Shaping a small helical binder against GreA

The target is the transcription elongation factor GreA from the Parcubacteria group. The site of interest spans helices, strands and loops, and mixes hydrophobic side chains with polar and charged ones.

Target sequence: MFLGYHIAMQIPKRKSENRRLVPVDTFITEEKFNELKAKLKRMKEVTHPRLSEESKRLAQFGDFSENAEYQIAKGKLRGLNQRIMETEFQINHAQVIRASKNTDIVSLGHYVTIESQGRKNTYQILGSTESKPESGIISRHSPIGEALLGSSVGGEVEVQLKDRKVKYKVIKITRDQEE

The binder has 66 residues and meets the site with two helices. Its starting sequence: QSSSTRDEIDFIEAEIAFIEAEIRVLRRILRNSSGGSDSRILRAILRILREQLSELKRMLRRLRAQ

Co-folded model of the target and the binder:
Amino acid sequence: MFLGYHIAMQIPKRKSENRRLVPVDTFITEEKFNELKAKLKRMKEVTHPRLSEESKRLAQFGDFSENAEYQIAKGKLRGLNQRIMETEFQINHAQVIRASKNTDIVSLGHYVTIESQGRKNTYQILGSTESKPESGIISRHSPIGEALLGSSVGGEVEVQLKDRKVKYKVIKITRDQEE
Amino acid sequence: QSSSTRDEIDFIEAEIAFIEAEIRVLRRILRNSSGGSDSRILRAILRILREQLSELKRMLRRLRAQ
């Protein structure tokens, strides 16, 4: 069974190309899953009532000036409703992961310290929806993430960047970001 | 600009190219999809990827301005 794939197996109505070839990455950390649940709760119980009441208050005015404020308030409410829906879908489709205790091999959720040209960097490898490369969190499907998965301490990987290949040596694998 | 800044630029550019490729694939799937729950989760992921891309492009601009 392929972990991480929960795309409904709906076939396109037209016979052209098989559009199910690219898997949807729904892997997220337990921390992110709990964060999404807390965020959803706040949006539904605090933010939505507040914006709904503001929209209701503004709907009582008839001049152009209050109509503009009303349209802005409605826009905020529509934006919030979209964020609620997106958060619900993430939660409902989530495959929650925890980093393996086996730190002999790079696996999803691990922090991996690599070295190239005397420079060390640490990356956490997560699902695509948690990627934040500017903060050292890379997708399991990115060139660096894909090359690192399955590597051991002391192993070397070669990654094609935009205009050159770079060799990285795996220095350390941890489950947590300390030290 | 130092060589470490250039390496960081190269890394960020590669990540941008990767995310752009993912977005292109998802958009192609969505164009050919009949809709339903598959389409809604794909649209949510596409929005997330677009936000990631925007953040990376801002980072790249900062790095190039140094």

All structures here are computed, and every verdict on binding comes from a predicted interface rather than a measurement. Each design is made from, and compared with, the best so far, called the incumbent.

Design 1 changes F to G at position 18, in the first helix. It ranks higher and becomes the incumbent. The phenylalanine rests on target H141, S142 and P143, which glycine hardly reaches. The binder shifts, and its F11 leaves target P133 for I114 and Y168. Glycine usually destabilizes a helix, so a plausible reading is that the bulky ring obstructs a better overall seating.

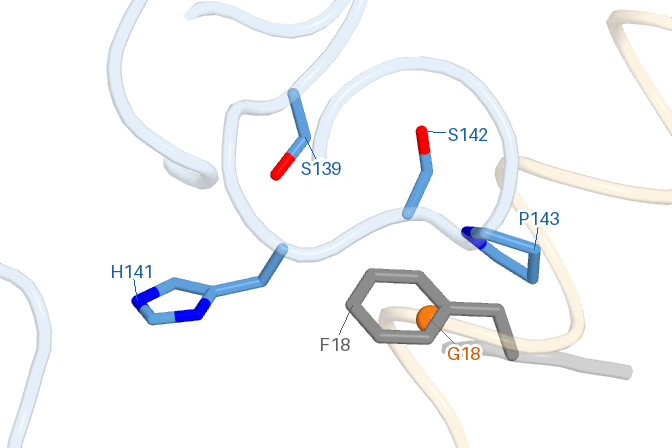
F (gray) to G (orange) at position 18, with target H141, S142 and P143 in blue. In every panel, a dashed line is a polar contact in that particular model; the text follows the consensus of the predictions, so the two can differ.

Design 2 changes D to H at position 7, early in the first helix. The change is predicted to be harmless but no help, and is not kept. Aspartate forms a salt bridge with target R119 and a hydrogen bond with N121. Histidine hydrogen bonds to target N121 and Y123 instead, apparently an even trade.

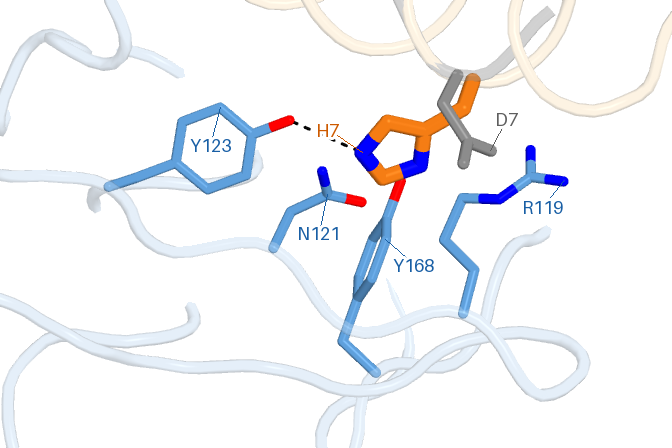
D to H at position 7, with target R119, N121 and Y123.

Design 3 changes E to D at position 15 and R to Y at position 40. It ranks about level, so the incumbent stays. The shorter acid keeps hydrogen bonds to target S131 and the S139 backbone but no longer reaches S142 or I138. On the second helix, tyrosine keeps arginine's contact with target F89 and adds M85. The effects may be small, or may cancel.

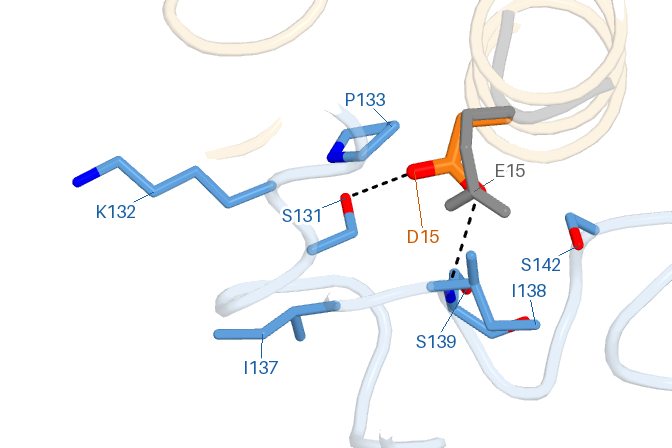
E to D at position 15, with target S131, P133, S139 and S142.

Design 4 changes L to Y at position 26 and Q to K at position 52. The pair is predicted to be helpful, and both carry forward. Tyrosine lies against target V24, as leucine does, and adds a hydrogen bond to the D25 backbone. Lysine gives up glutamine's bond to the target S128 backbone, keeps those to T129 and S131, and meets E130, whose negative charge may suit it. Either change could supply the gain.

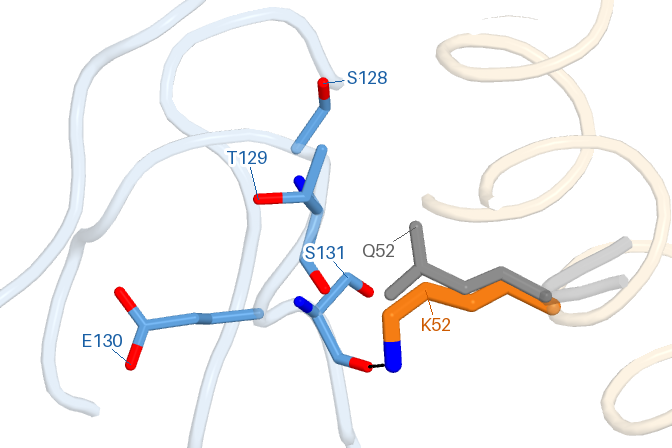
Q to K at position 52, with target S128, T129, E130 and S131.

Design 5 changes D to H at position 7, F to M at position 11, I to M at position 45 and K to Q at position 57. The ranking barely moves, and none is kept. Binder M11 loses the ring's contacts with target I114 and Y168, while binder H7 trades target R119 for N121 and Y123, perhaps compensating. Position 45 still meets target V24 and T129, and position 57 has no lasting contact with either side chain.

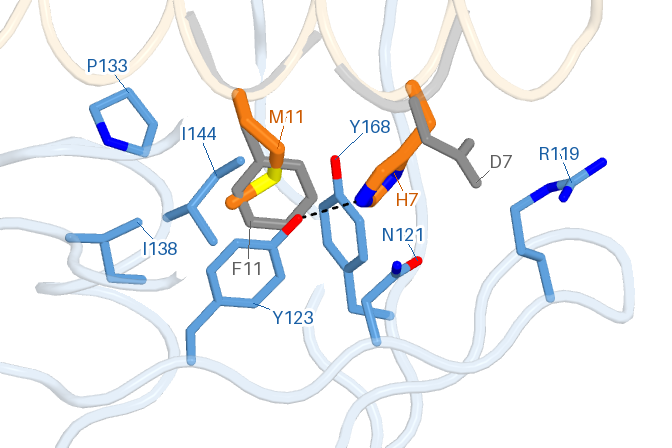
F to M at position 11 and D to H at position 7, with target R119, N121, Y123 and I144.

Design 6 changes I to A at position 48 and K to H at position 52, both in the second helix. It ranks lower and is dropped. Isoleucine sits against target Q90 and T129, which alanine only grazes. Histidine retains lysine's partners and even adds hydrogen bonds. Lost packing at position 48 is therefore the likelier cause, although losing the positive charge near target E130 may also matter.

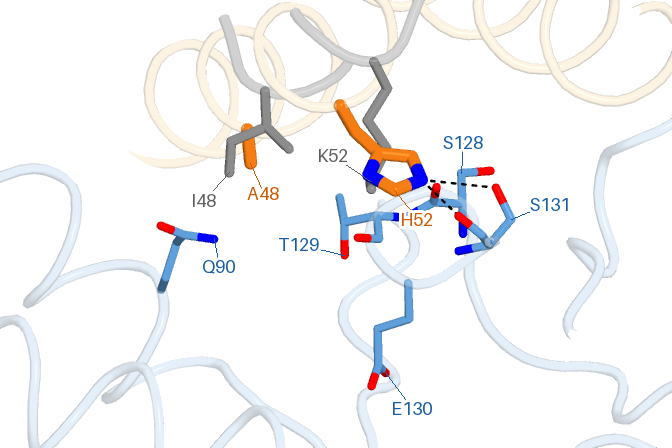
K to H at position 52 and I to A at position 48, with target Q90, T129, E130 and S131.

Design 7 changes I to T at position 41 and L to V at position 56. This pair is predicted to be very harmful, and the incumbent stands. Isoleucine lies against the rings of target F89 and H93, whereas the smaller, more polar threonine keeps only F89. Valine, like leucine, touches target P133. The contacts point toward position 41, though they hardly explain so large a fall.

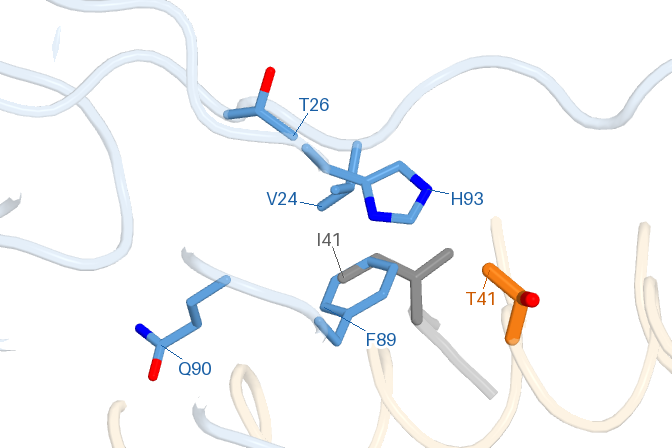
I to T at position 41, with target F89, Q90 and H93.

Design 8 changes L to W at position 56, late in the second helix. It ranks lower, so leucine stays. Tryptophan extends the contact from target P133 to S131 and K132, with a hydrogen bond to S131. But the binder shifts, and its F11 loses target I114 and Y168. A large side chain seems to win local contacts here at the expense of the fit elsewhere.

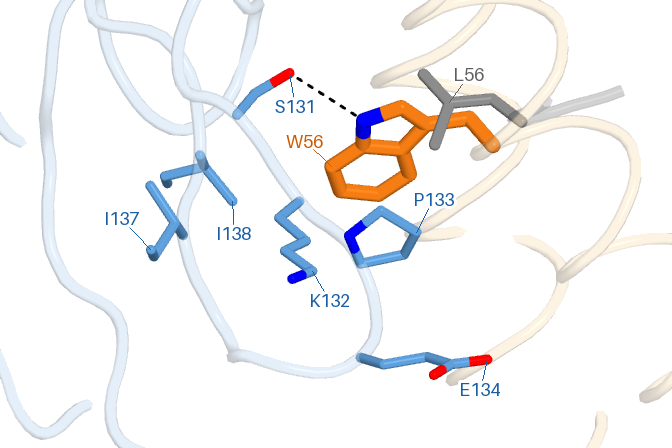
L to W at position 56, with target S131, K132 and P133.

Design 9 changes S to E at position 4, E to L at position 8, A to S at position 14 and A to V at position 44. It ranks higher and takes over as incumbent. Binder L8 rests on target P133 and E134, where glutamate makes no stable contact. Serine keeps alanine's contact with target I144 and adds a hydrogen bond to its backbone. Valine reaches target Q90 as well as E86. Position 4 has no regular partner before or after, so the other three are the likelier contributors, but none can be singled out.

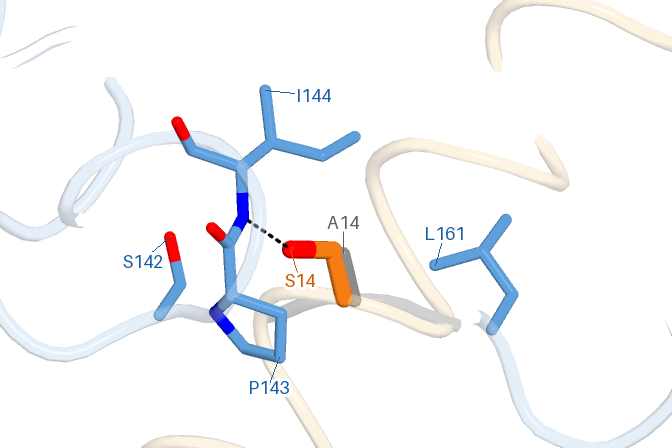
A to S at position 14, with target S142, P143, I144 and L161.

Design 10 changes L to A at position 56. The predicted effect is neutral, and the incumbent remains. Alanine loses target P133, and binder I48, L49 and K52 lose some packing too. Since the ranking holds, leucine's contact appears dispensable in this background. That also strengthens the suspicion against binder T41 in design 7.

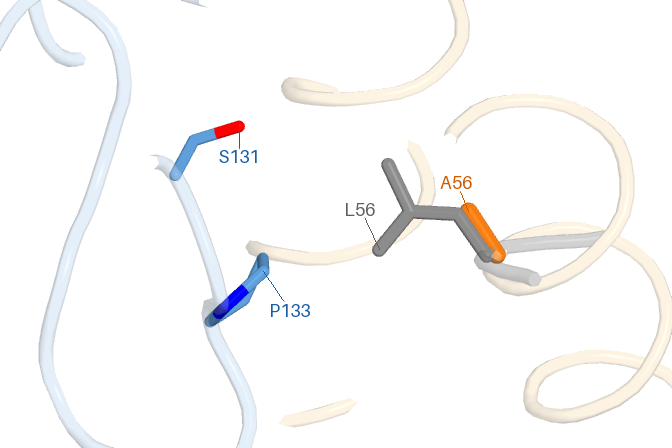
L to A at position 56, with target S131 and P133.

Design 11 changes Y to G at position 26, late in the first helix. It ranks alongside the incumbent and is not adopted. Tyrosine covers target V24 and hydrogen bonds to the backbones of P23 and D25, all of which glycine gives up. The contacts do not explain this tolerance, but it hints that the gain in design 4 owes more to binder K52.

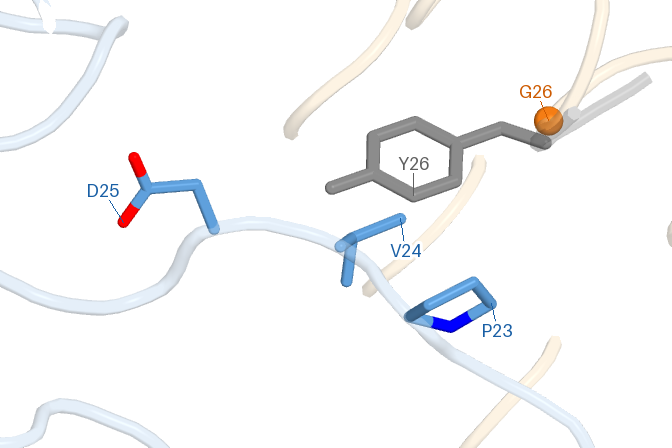
Y to G at position 26, with target P23, V24 and D25.

Design 12 changes F to Y at position 11, S to I at position 37, I to N at position 48 and L to N at position 49. The set is predicted to be harmful and is discarded. Tyrosine keeps most of phenylalanine's partners but loses target I138, and binder I37 only brushes target H93. The asparagines largely lose the packing on target Q90, S128 and T129, and binder I45 and K52 also stop resting on target T129. As in design 6, a weakened hydrophobic face on the second helix is a reasonable suspect.

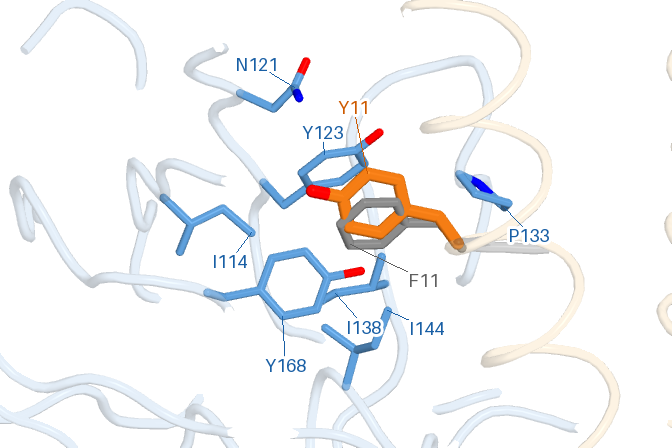
F to Y at position 11, with target I114, Y123, I138, I144 and Y168.

Design 13 changes D to H at position 7, now on the newer incumbent. The ranking is essentially unchanged, and aspartate stays. Histidine replaces the salt bridge to target R119 with packing, and hydrogen bonds to Y123 as well as N121. This polar patch seems to accept either arrangement.

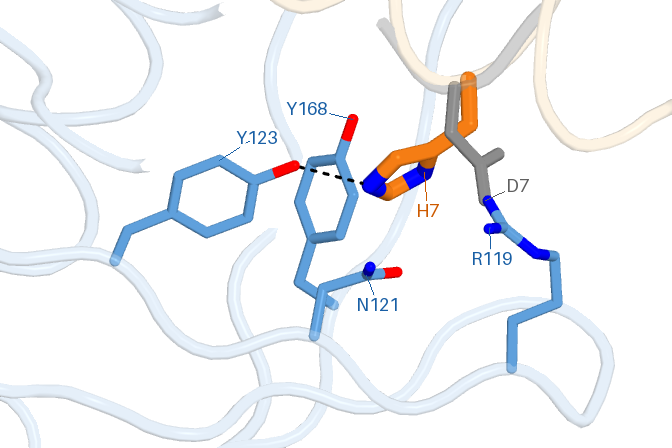
D to H at position 7, with target R119, N121, Y123 and Y168.

Design 14 changes F to M at position 11, A to M at position 17, L to Y at position 42 and I to M at position 45. Together they are predicted to be harmless, without displacing the incumbent. Binder M11 loses target I114 and I138, while binder M17 reaches beyond target P143 to L161 and K162, possibly offsetting the loss. Positions 42 and 45 keep their partners, both still touching target V24.

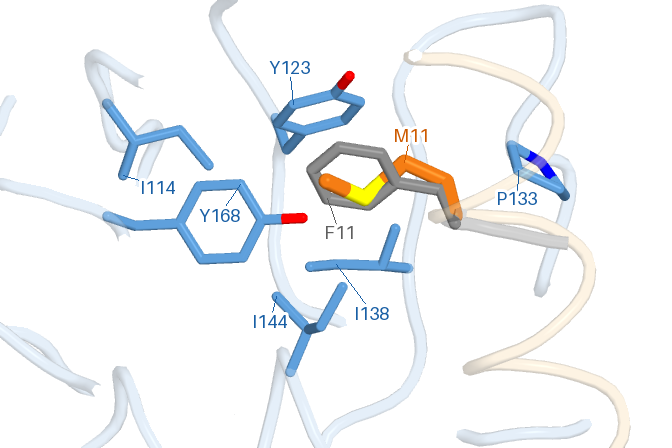
F to M at position 11, with target I114, Y123, I138, I144 and Y168.

Design 15 changes L to I at position 8, A to V at position 17, S to T at position 37 and I to V at position 45. It ranks about the same and is set aside. Binder I8 loses target P133 and E134, and binder V45 keeps target V24 but not T129. Position 17 still meets target P143, and position 37 remains without a firm partner. The lost contacts seem to cost little in this combination.

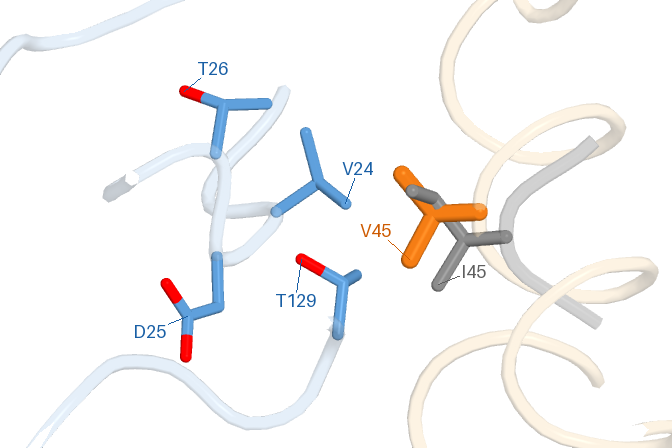
I to V at position 45, with target V24 and T129.

The best overall is design 9, which ranks far higher than the start. It carries binder G18 from design 1, Y26 and K52 from design 4, and its own E4, L8, S14 and V44. Its interface is predicted with confidence.

Final sequence: QSSETRDLIDFIESEIAGIEAEIRVYRRILRNSSGGSDSRILRVILRILREKLSELKRMLRRLRAQ

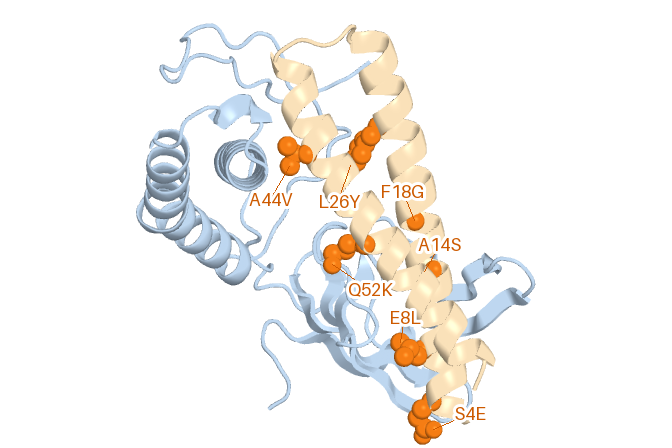
The final complex, with the target pale blue, the binder pale orange and side chains that differ from the start as orange spheres.

On the binder's first helix, the predictions favor a hydrophobic side chain at position 11, set among target I114, Y123, I138, I144 and Y168. Phenylalanine reaches all of these, and methionine is tolerated alongside other changes. They favor glycine over a bulky ring at position 18, apparently because it lets the helix settle. Polar contacts surround this patch: binder D7 and D10 pair with target R119 and R164, while binder S14 and E15 hydrogen bond to the target backbone.

On the second helix, the predictions favor sizeable hydrophobic side chains at position 41, against target F89 and H93, and at positions 48 and 49, around target T129, with lysine at position 52 beside target E130 and S131. These preferences are inferred from grouped changes. Binder positions 7, 26 and 56 are more forgiving, accepting histidine, glycine and alanine respectively. The predictions argue against small or polar replacements along that hydrophobic face, and against large rings at positions 18 and 56, which add local contacts but draw binder F11 away from target I114 and Y168.